# Mutating a minibinder against a rhodanese-related sulfurtransferase

The target is a rhodanese-related sulfurtransferase from Hyphomicrobiales.

Target sequence: MTKEVSRSDLAQAMLSKNPPIVFEALDKKYFDHGHLPGAIMMPPAEVAATAQSHVARRDAPVVIYCASDTCANSHEAASELSNLGYSNIAIFTGGKKDWADAGLKLER

Starting binder sequence: QSPEEIMRSLFDFALPELAEDIEEMETYEEMEEAVERYLEKLRALISNPEIRKYFEEFAEEFIEKARELFEEYLRRRRRR

Structure prediction before any mutation:
Amino acid sequence: MTKEVSRSDLAQAMLSKNPPIVFEALDKKYFDHGHLPGAIMMPPAEVAATAQSHVARRDAPVVIYCASDTCANSHEAASELSNLGYSNIAIFTGGKKDWADAGLKLER
Amino acid sequence: QSPEEIMRSLFDFALPELAEDIEEMETYEEMEEAVERYLEKLRALISNPEIRKYFEEFAEEFIEKARELFEEYLRRRRRR
């Protein structure tokens, strides 16, 4: 099932004992300018391959985000992964903009 | 939500998680290592220089609360 998480929910999940695998659904140029701490690049054209490489179990907790609340990439990636049997997917709908606007760290 | 409010929320979330981790620990060294792991995770989320001062203040409080909880856990085990 695909769920939506807030910035606060995601930050708390990242501090938890079973943190999610976090994917940025954007291309390398955007990832390199700054991404959430520990996020893995998931180019929109490589969603299935990226998940296969980084997610060992289909029920592992996964969060997907992209640039902002107007960016469709994260929803499209989540839909593709759901169709492939990944069962524990959430979308951080506010995206990189929400994270950065809150003063939280971006890695480069 | 202000940088201070965000910081307080993160520490308020982390404290129960830490408490659970240290409940079964036997030494102050183990407890202190757990505290440092949480502080490193929290520090990794923070970039804004304006909130760095808040981090240090909240971290001192977090360490003090962790020690108090650990000492209470030790006392409870000795009462058996």

Every structure and effect on binding described here is computed, not measured.

## 1. Leu42Trp and Ser47Ala

This mutant is far inferior to the baseline, our starting design, by the score. Leu42, in binder helix 2, originally packs against target Leu15, while loop residue Ser47 hydrogen-bonds to the target's Gly103 backbone and touches its Lys105. The mutant has no reliable predicted pose. Tryptophan may be too bulky and alanine lacks the hydroxyl, but their effects can't be separated.

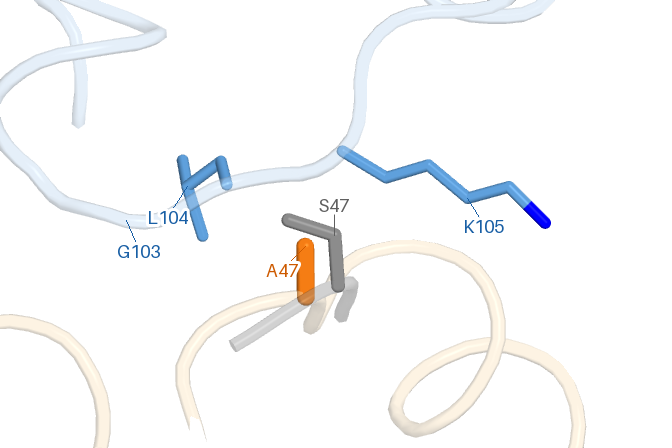
Ser47Ala beside target Gly103, Leu104 and Lys105, with the old side chain gray, the new one orange and target residues blue. Dashes in these pictures mark polar contacts in a single prediction; some don't hold up in repeat predictions, and the text doesn't count them.

## 2. Phe13Ile and Ser47Phe

The calculation disfavors this pair, and it can't place the binder with confidence. In the baseline, Phe13 of helix 1 lies against target Gln12 and Leu15. Isoleucine may cover less of that surface, or phenylalanine may crowd the loop at 47.

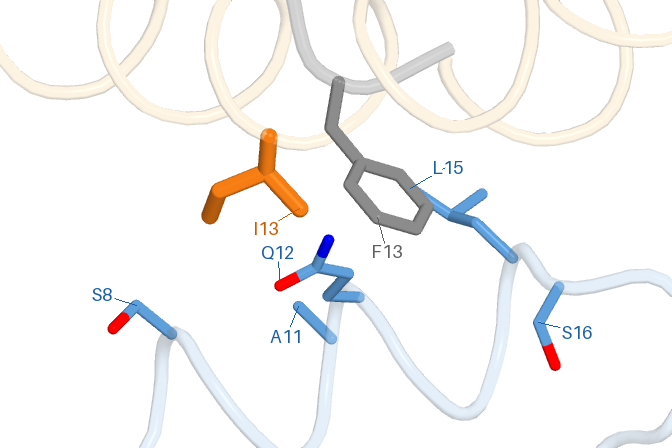
Phe13Ile with target Ser8, Ala11, Gln12, Leu15 and Ser16.

## 3. Leu10Asp and Ser47Val

By the score, this mutant is inferior, and its docking is uncertain. Leu10 in helix 1 normally touches target Leu15, a greasy partner poorly suited to a charged aspartate. Valine also removes the hydroxyl at 47, so either mutation could be responsible.

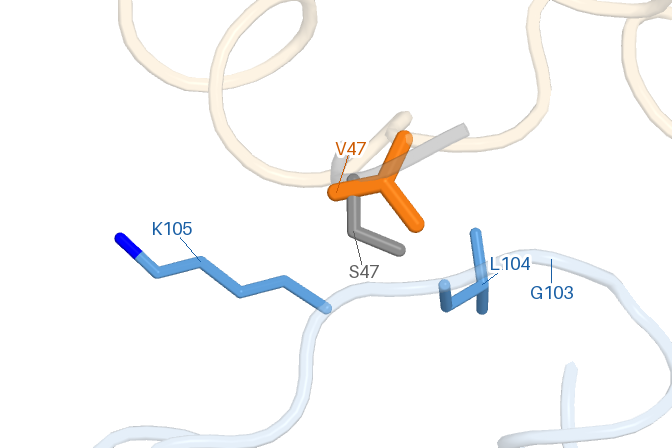
Ser47Val near target Gly103, Leu104 and Lys105.

## 4. Leu45Thr

This single mutation is strongly disfavored by the calculation. Leu45, in helix 2, packs against target Leu15 and Trp99 and makes a backbone hydrogen bond with target Lys105. With threonine, no dependable pose emerges. I infer that a shorter, more polar side chain can't fill this hydrophobic site.

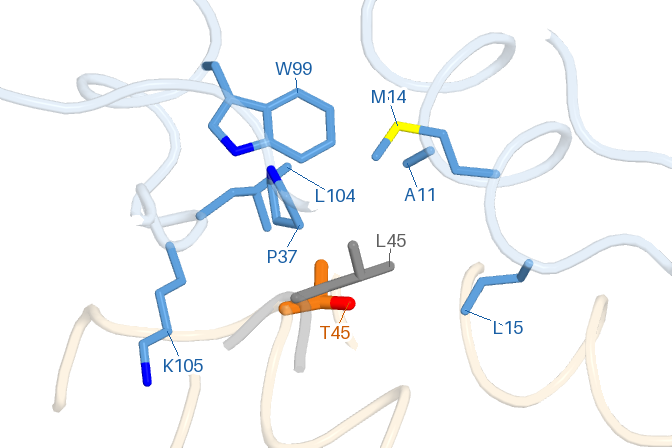
Leu45Thr among target residues including Leu15, Trp99 and Lys105.

## 5. Leu10Ile and Ile46Trp

Together these are far inferior by the score, with no convincing bound arrangement. Isoleucine keeps position 10 hydrophobic but changes the shape offered to target Leu15. Loop residue Ile46 only grazes target Lys105, and tryptophan adds considerable bulk there. Neither mutation can be singled out.

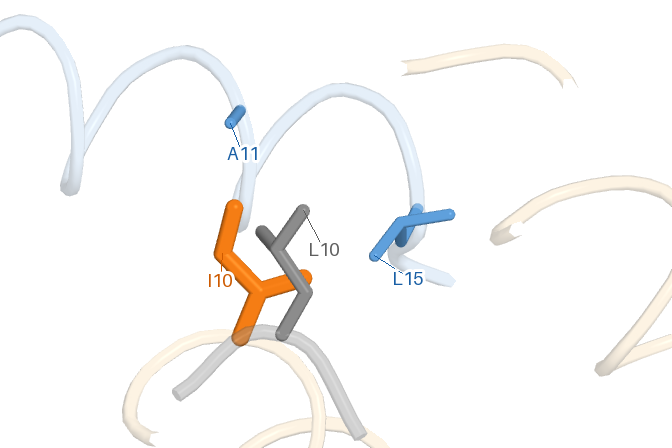
Leu10Ile next to target Ala11 and Leu15.

## 6. Phe13Thr

The calculation disfavors threonine here, and the pose is again unresolved. This time the mutation at 13 stands alone, suggesting that the broad ring against target Gln12 and Leu15 is hard to replace with a smaller, branched side chain.

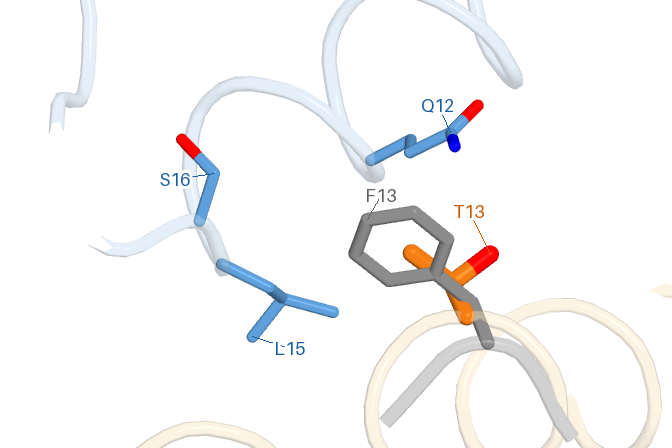
Phe13Thr with target Gln12, Leu15 and Ser16.

## 7. Ser47Gly

Glycine is superior by the score, and this mutant becomes the baseline. Serine's hydrogen bond to target Gly103 gives way to a backbone-to-backbone one, and the contact with target Lys105 goes. Elsewhere, binder Lys41 gains a hydrogen bond to the target's Leu15 backbone. Glycine's flexibility probably lets the loop settle more comfortably, and the hydroxyl is evidently dispensable.

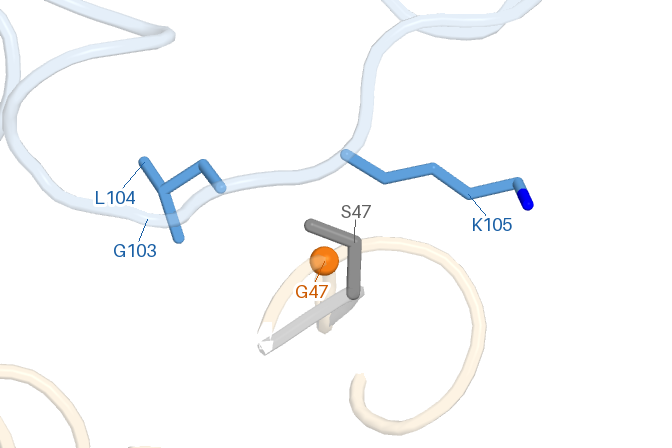
Ser47Gly beside target Gly103, Leu104 and Lys105.

## 8. Phe11Met

The calculation comes down heavily against this mutant. Neither residue at this helix 1 position touches the target consistently, so the contacts don't explain it. Phenylalanine may support the binder's own fold.

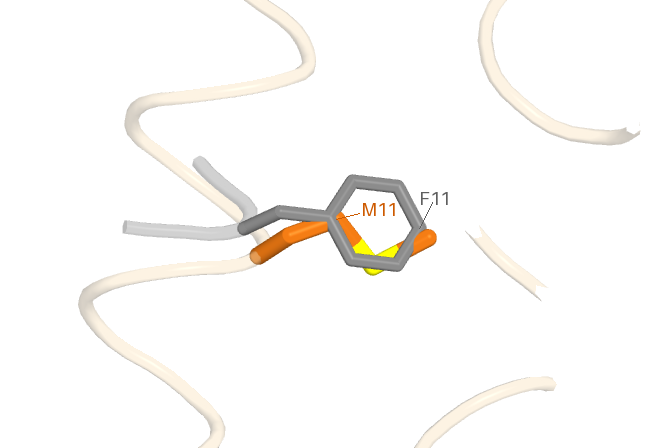
Phe11Met, with no target residue near enough to draw.

## 9. Asp21Tyr

The score puts this mutant far below the baseline. Asp21 in helix 1 forms a salt bridge with target Lys17, whereas tyrosine merely rests against that lysine. Binder Ile6 picks up a contact with target Ala102, but that apparently can't make up for the lost charge pairing.

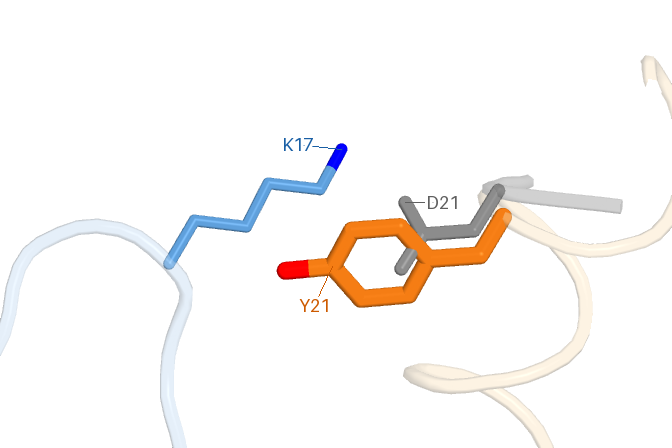
Asp21Tyr next to target Lys17.

## 10. Tyr38Glu and Gly47Arg

This combination is strongly disfavored by the calculation and yields no trustworthy pose. Tyr38 in helix 2 only brushes target Leu15 and Lys17, while Gly47 bonds to target Gly103 through its backbone. Arginine may cost the loop its flexibility, though the new charge at 38 could matter just as much.

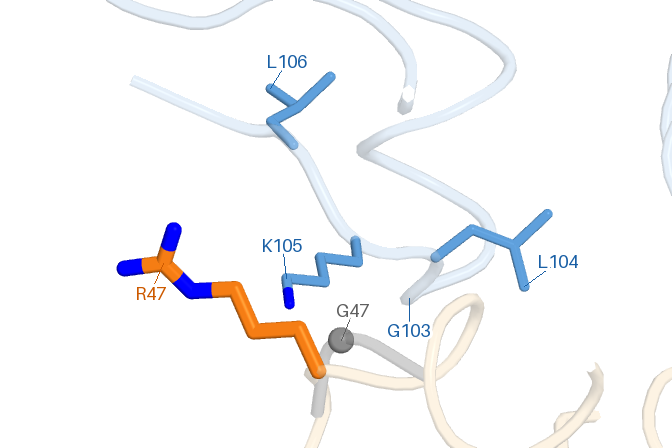
Gly47Arg near target Gly103, Leu104, Lys105 and Leu106.

## 11. Asn48Ser

By the score, this mutant is far superior, so it takes over as the baseline. Both asparagine and serine at this loop position touch target Gly103 and share a backbone hydrogen bond with it. The contact gained is between binder Ile6 and target Ala102. A smaller side chain may let the binder seat better, but the contacts hardly account for so large a gain.

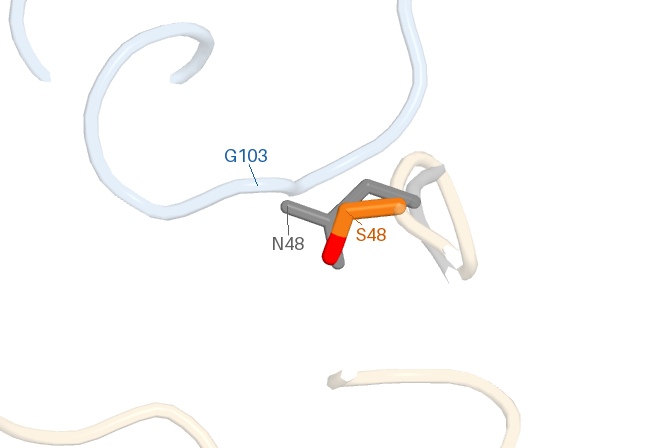
Asn48Ser against target Gly103.

## 12. Glu33Arg and Ile51Leu

The calculation favors this pair, and both mutations enter the baseline. Position 33 in helix 2 has no lasting target contact before or after. In helix 3, Ile51 touches only target Gly103, while leucine also reaches target Leu104. That extra hydrophobic packing is a plausible cause, although neither mutation is tested alone.

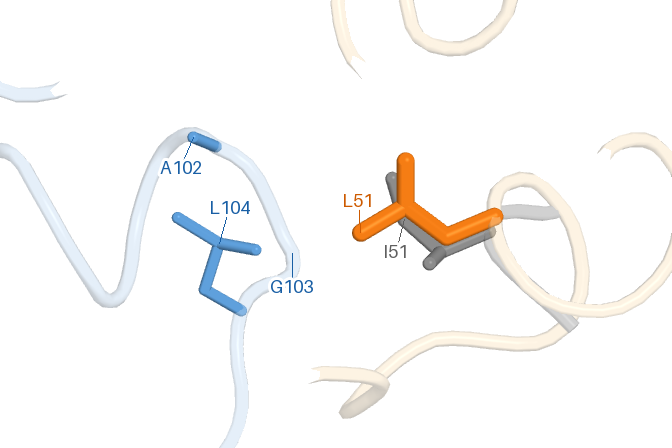
Ile51Leu with target Ala102, Gly103 and Leu104.

## 13. Arg37Gly

The score is essentially unchanged, and the baseline stays. Neither residue at this helix 2 position engages the target steadily. Glycine tends to weaken helices, but no cost shows up here.

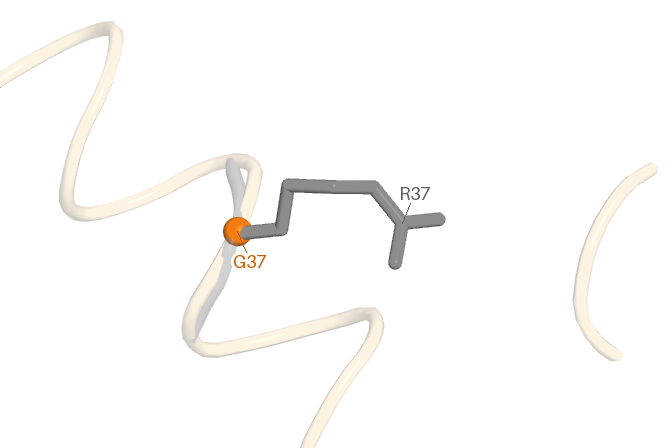
Arg37Gly, with no target residue within drawing range.

## 14. Glu68Ala

The calculation is indifferent to this mutation, which isn't kept. Position 68 in helix 3 has no regular target partner with either side chain, so removing its charge breaks no interface pairing.

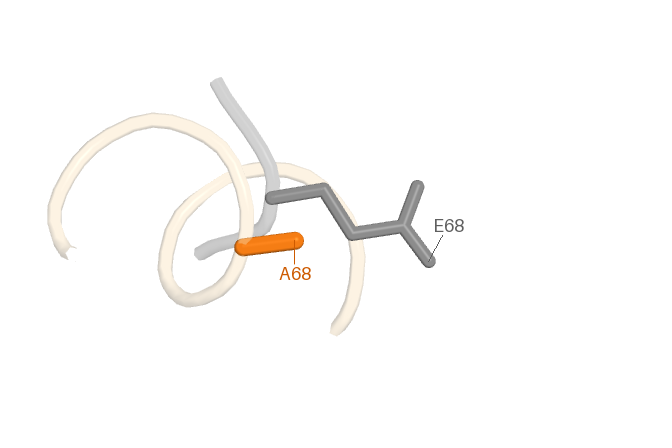
Glu68Ala, too far from the target for any of its residues to appear.

## 15. Leu42Ile

This mutant is about level with the baseline by the score and isn't adopted. Isoleucine keeps leucine's contact with target Leu15, while binder Leu45 trades its own Leu15 contact for one with target Pro37. A hydrophobic residue of the same size seems acceptable at 42.

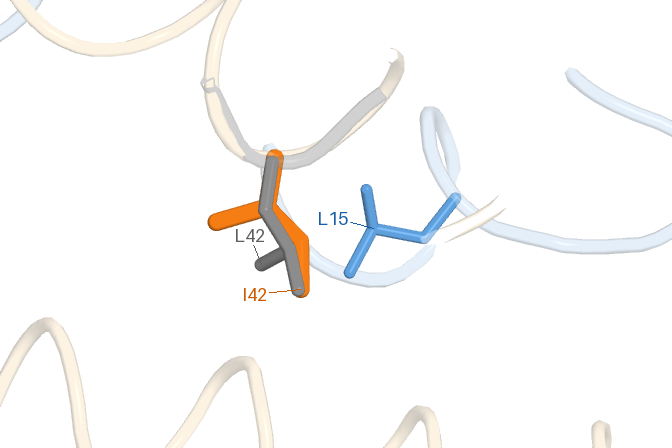
Leu42Ile against target Leu15.

## 16. Ala59Arg

Arginine is neither favored nor disfavored by the calculation, so alanine remains. Despite its length and charge, the new side chain in helix 3 finds no steady target contact, just like the old one.

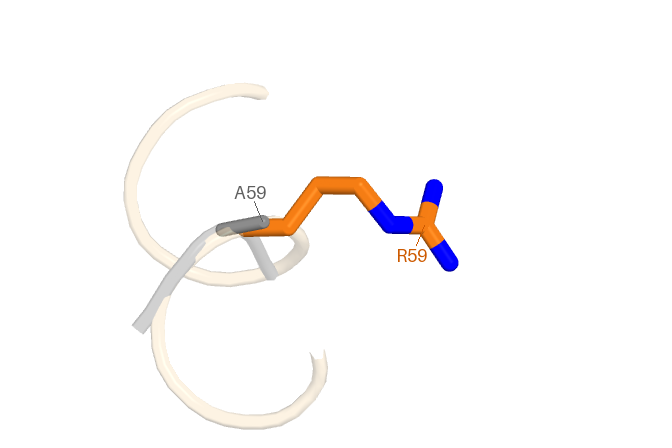
Ala59Arg, with no target residue close enough to show.

## 17. Pro49Ala

The score barely distinguishes this mutant from the baseline, which is retained. Position 49 in helix 3 directly follows the contacting loop, but neither proline nor alanine maintains a target contact.

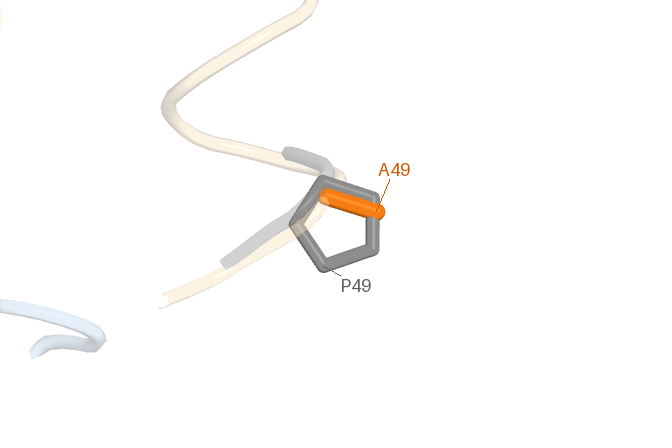
Pro49Ala, shown without target residues because none is nearby.

## The best design and what the target wants

The best design is mutant 12, carrying Glu33Arg, Ser47Gly, Asn48Ser and Ile51Leu. It is far superior to the start by the score, and its interface is predicted with confidence.

Final binder sequence: QSPEEIMRSLFDFALPELAEDIEEMETYEEMERAVERYLEKLRALIGSPELRKYFEEFAEEFIEKARELFEEYLRRRRRR

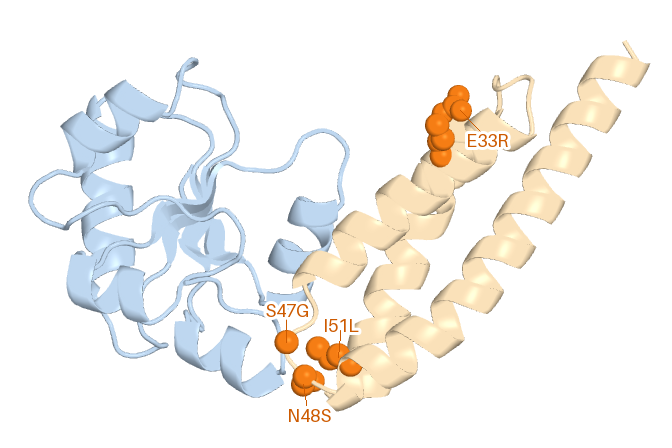
The whole final complex, with the target pale blue, the binder pale orange and side chains that differ from the start as orange spheres.

The predictions favor a hydrophobic cluster around target Leu15, supplied by binder Leu10, Phe13, Leu42 and Leu45, with Leu45 also reaching target Trp99. Keep the ring at 13 and the leucine at 45, since threonine is disfavored at both. Position 42 accepts leucine or isoleucine.

At target Gly103, the calculation prefers small loop residues, Gly47 and Ser48, that hydrogen-bond through their backbones. Beside them, binder Leu51 packs on target Leu104 and binder Ile6 on target Ala102. Other replacements at 47 appear only in disfavored double mutants, so the case against them is suggestive at most.

Target Lys17 is best met with acidic side chains: binder Glu17, Glu20 and Asp21 all form modelled salt bridges with it. Hydrogen bonds from binder Gln1 to target Arg7, binder Ser9 to target Gln12, and binder Lys41 to the backbone of target Leu15 and Ser16 round out the interface.

The predictions argue against trading Asp21 for an uncharged aromatic, and against assuming that a residue without target contacts is free to change. Binder positions 37, 49, 59 and 68 tolerate the mutations tried, but Phe11 is best left alone.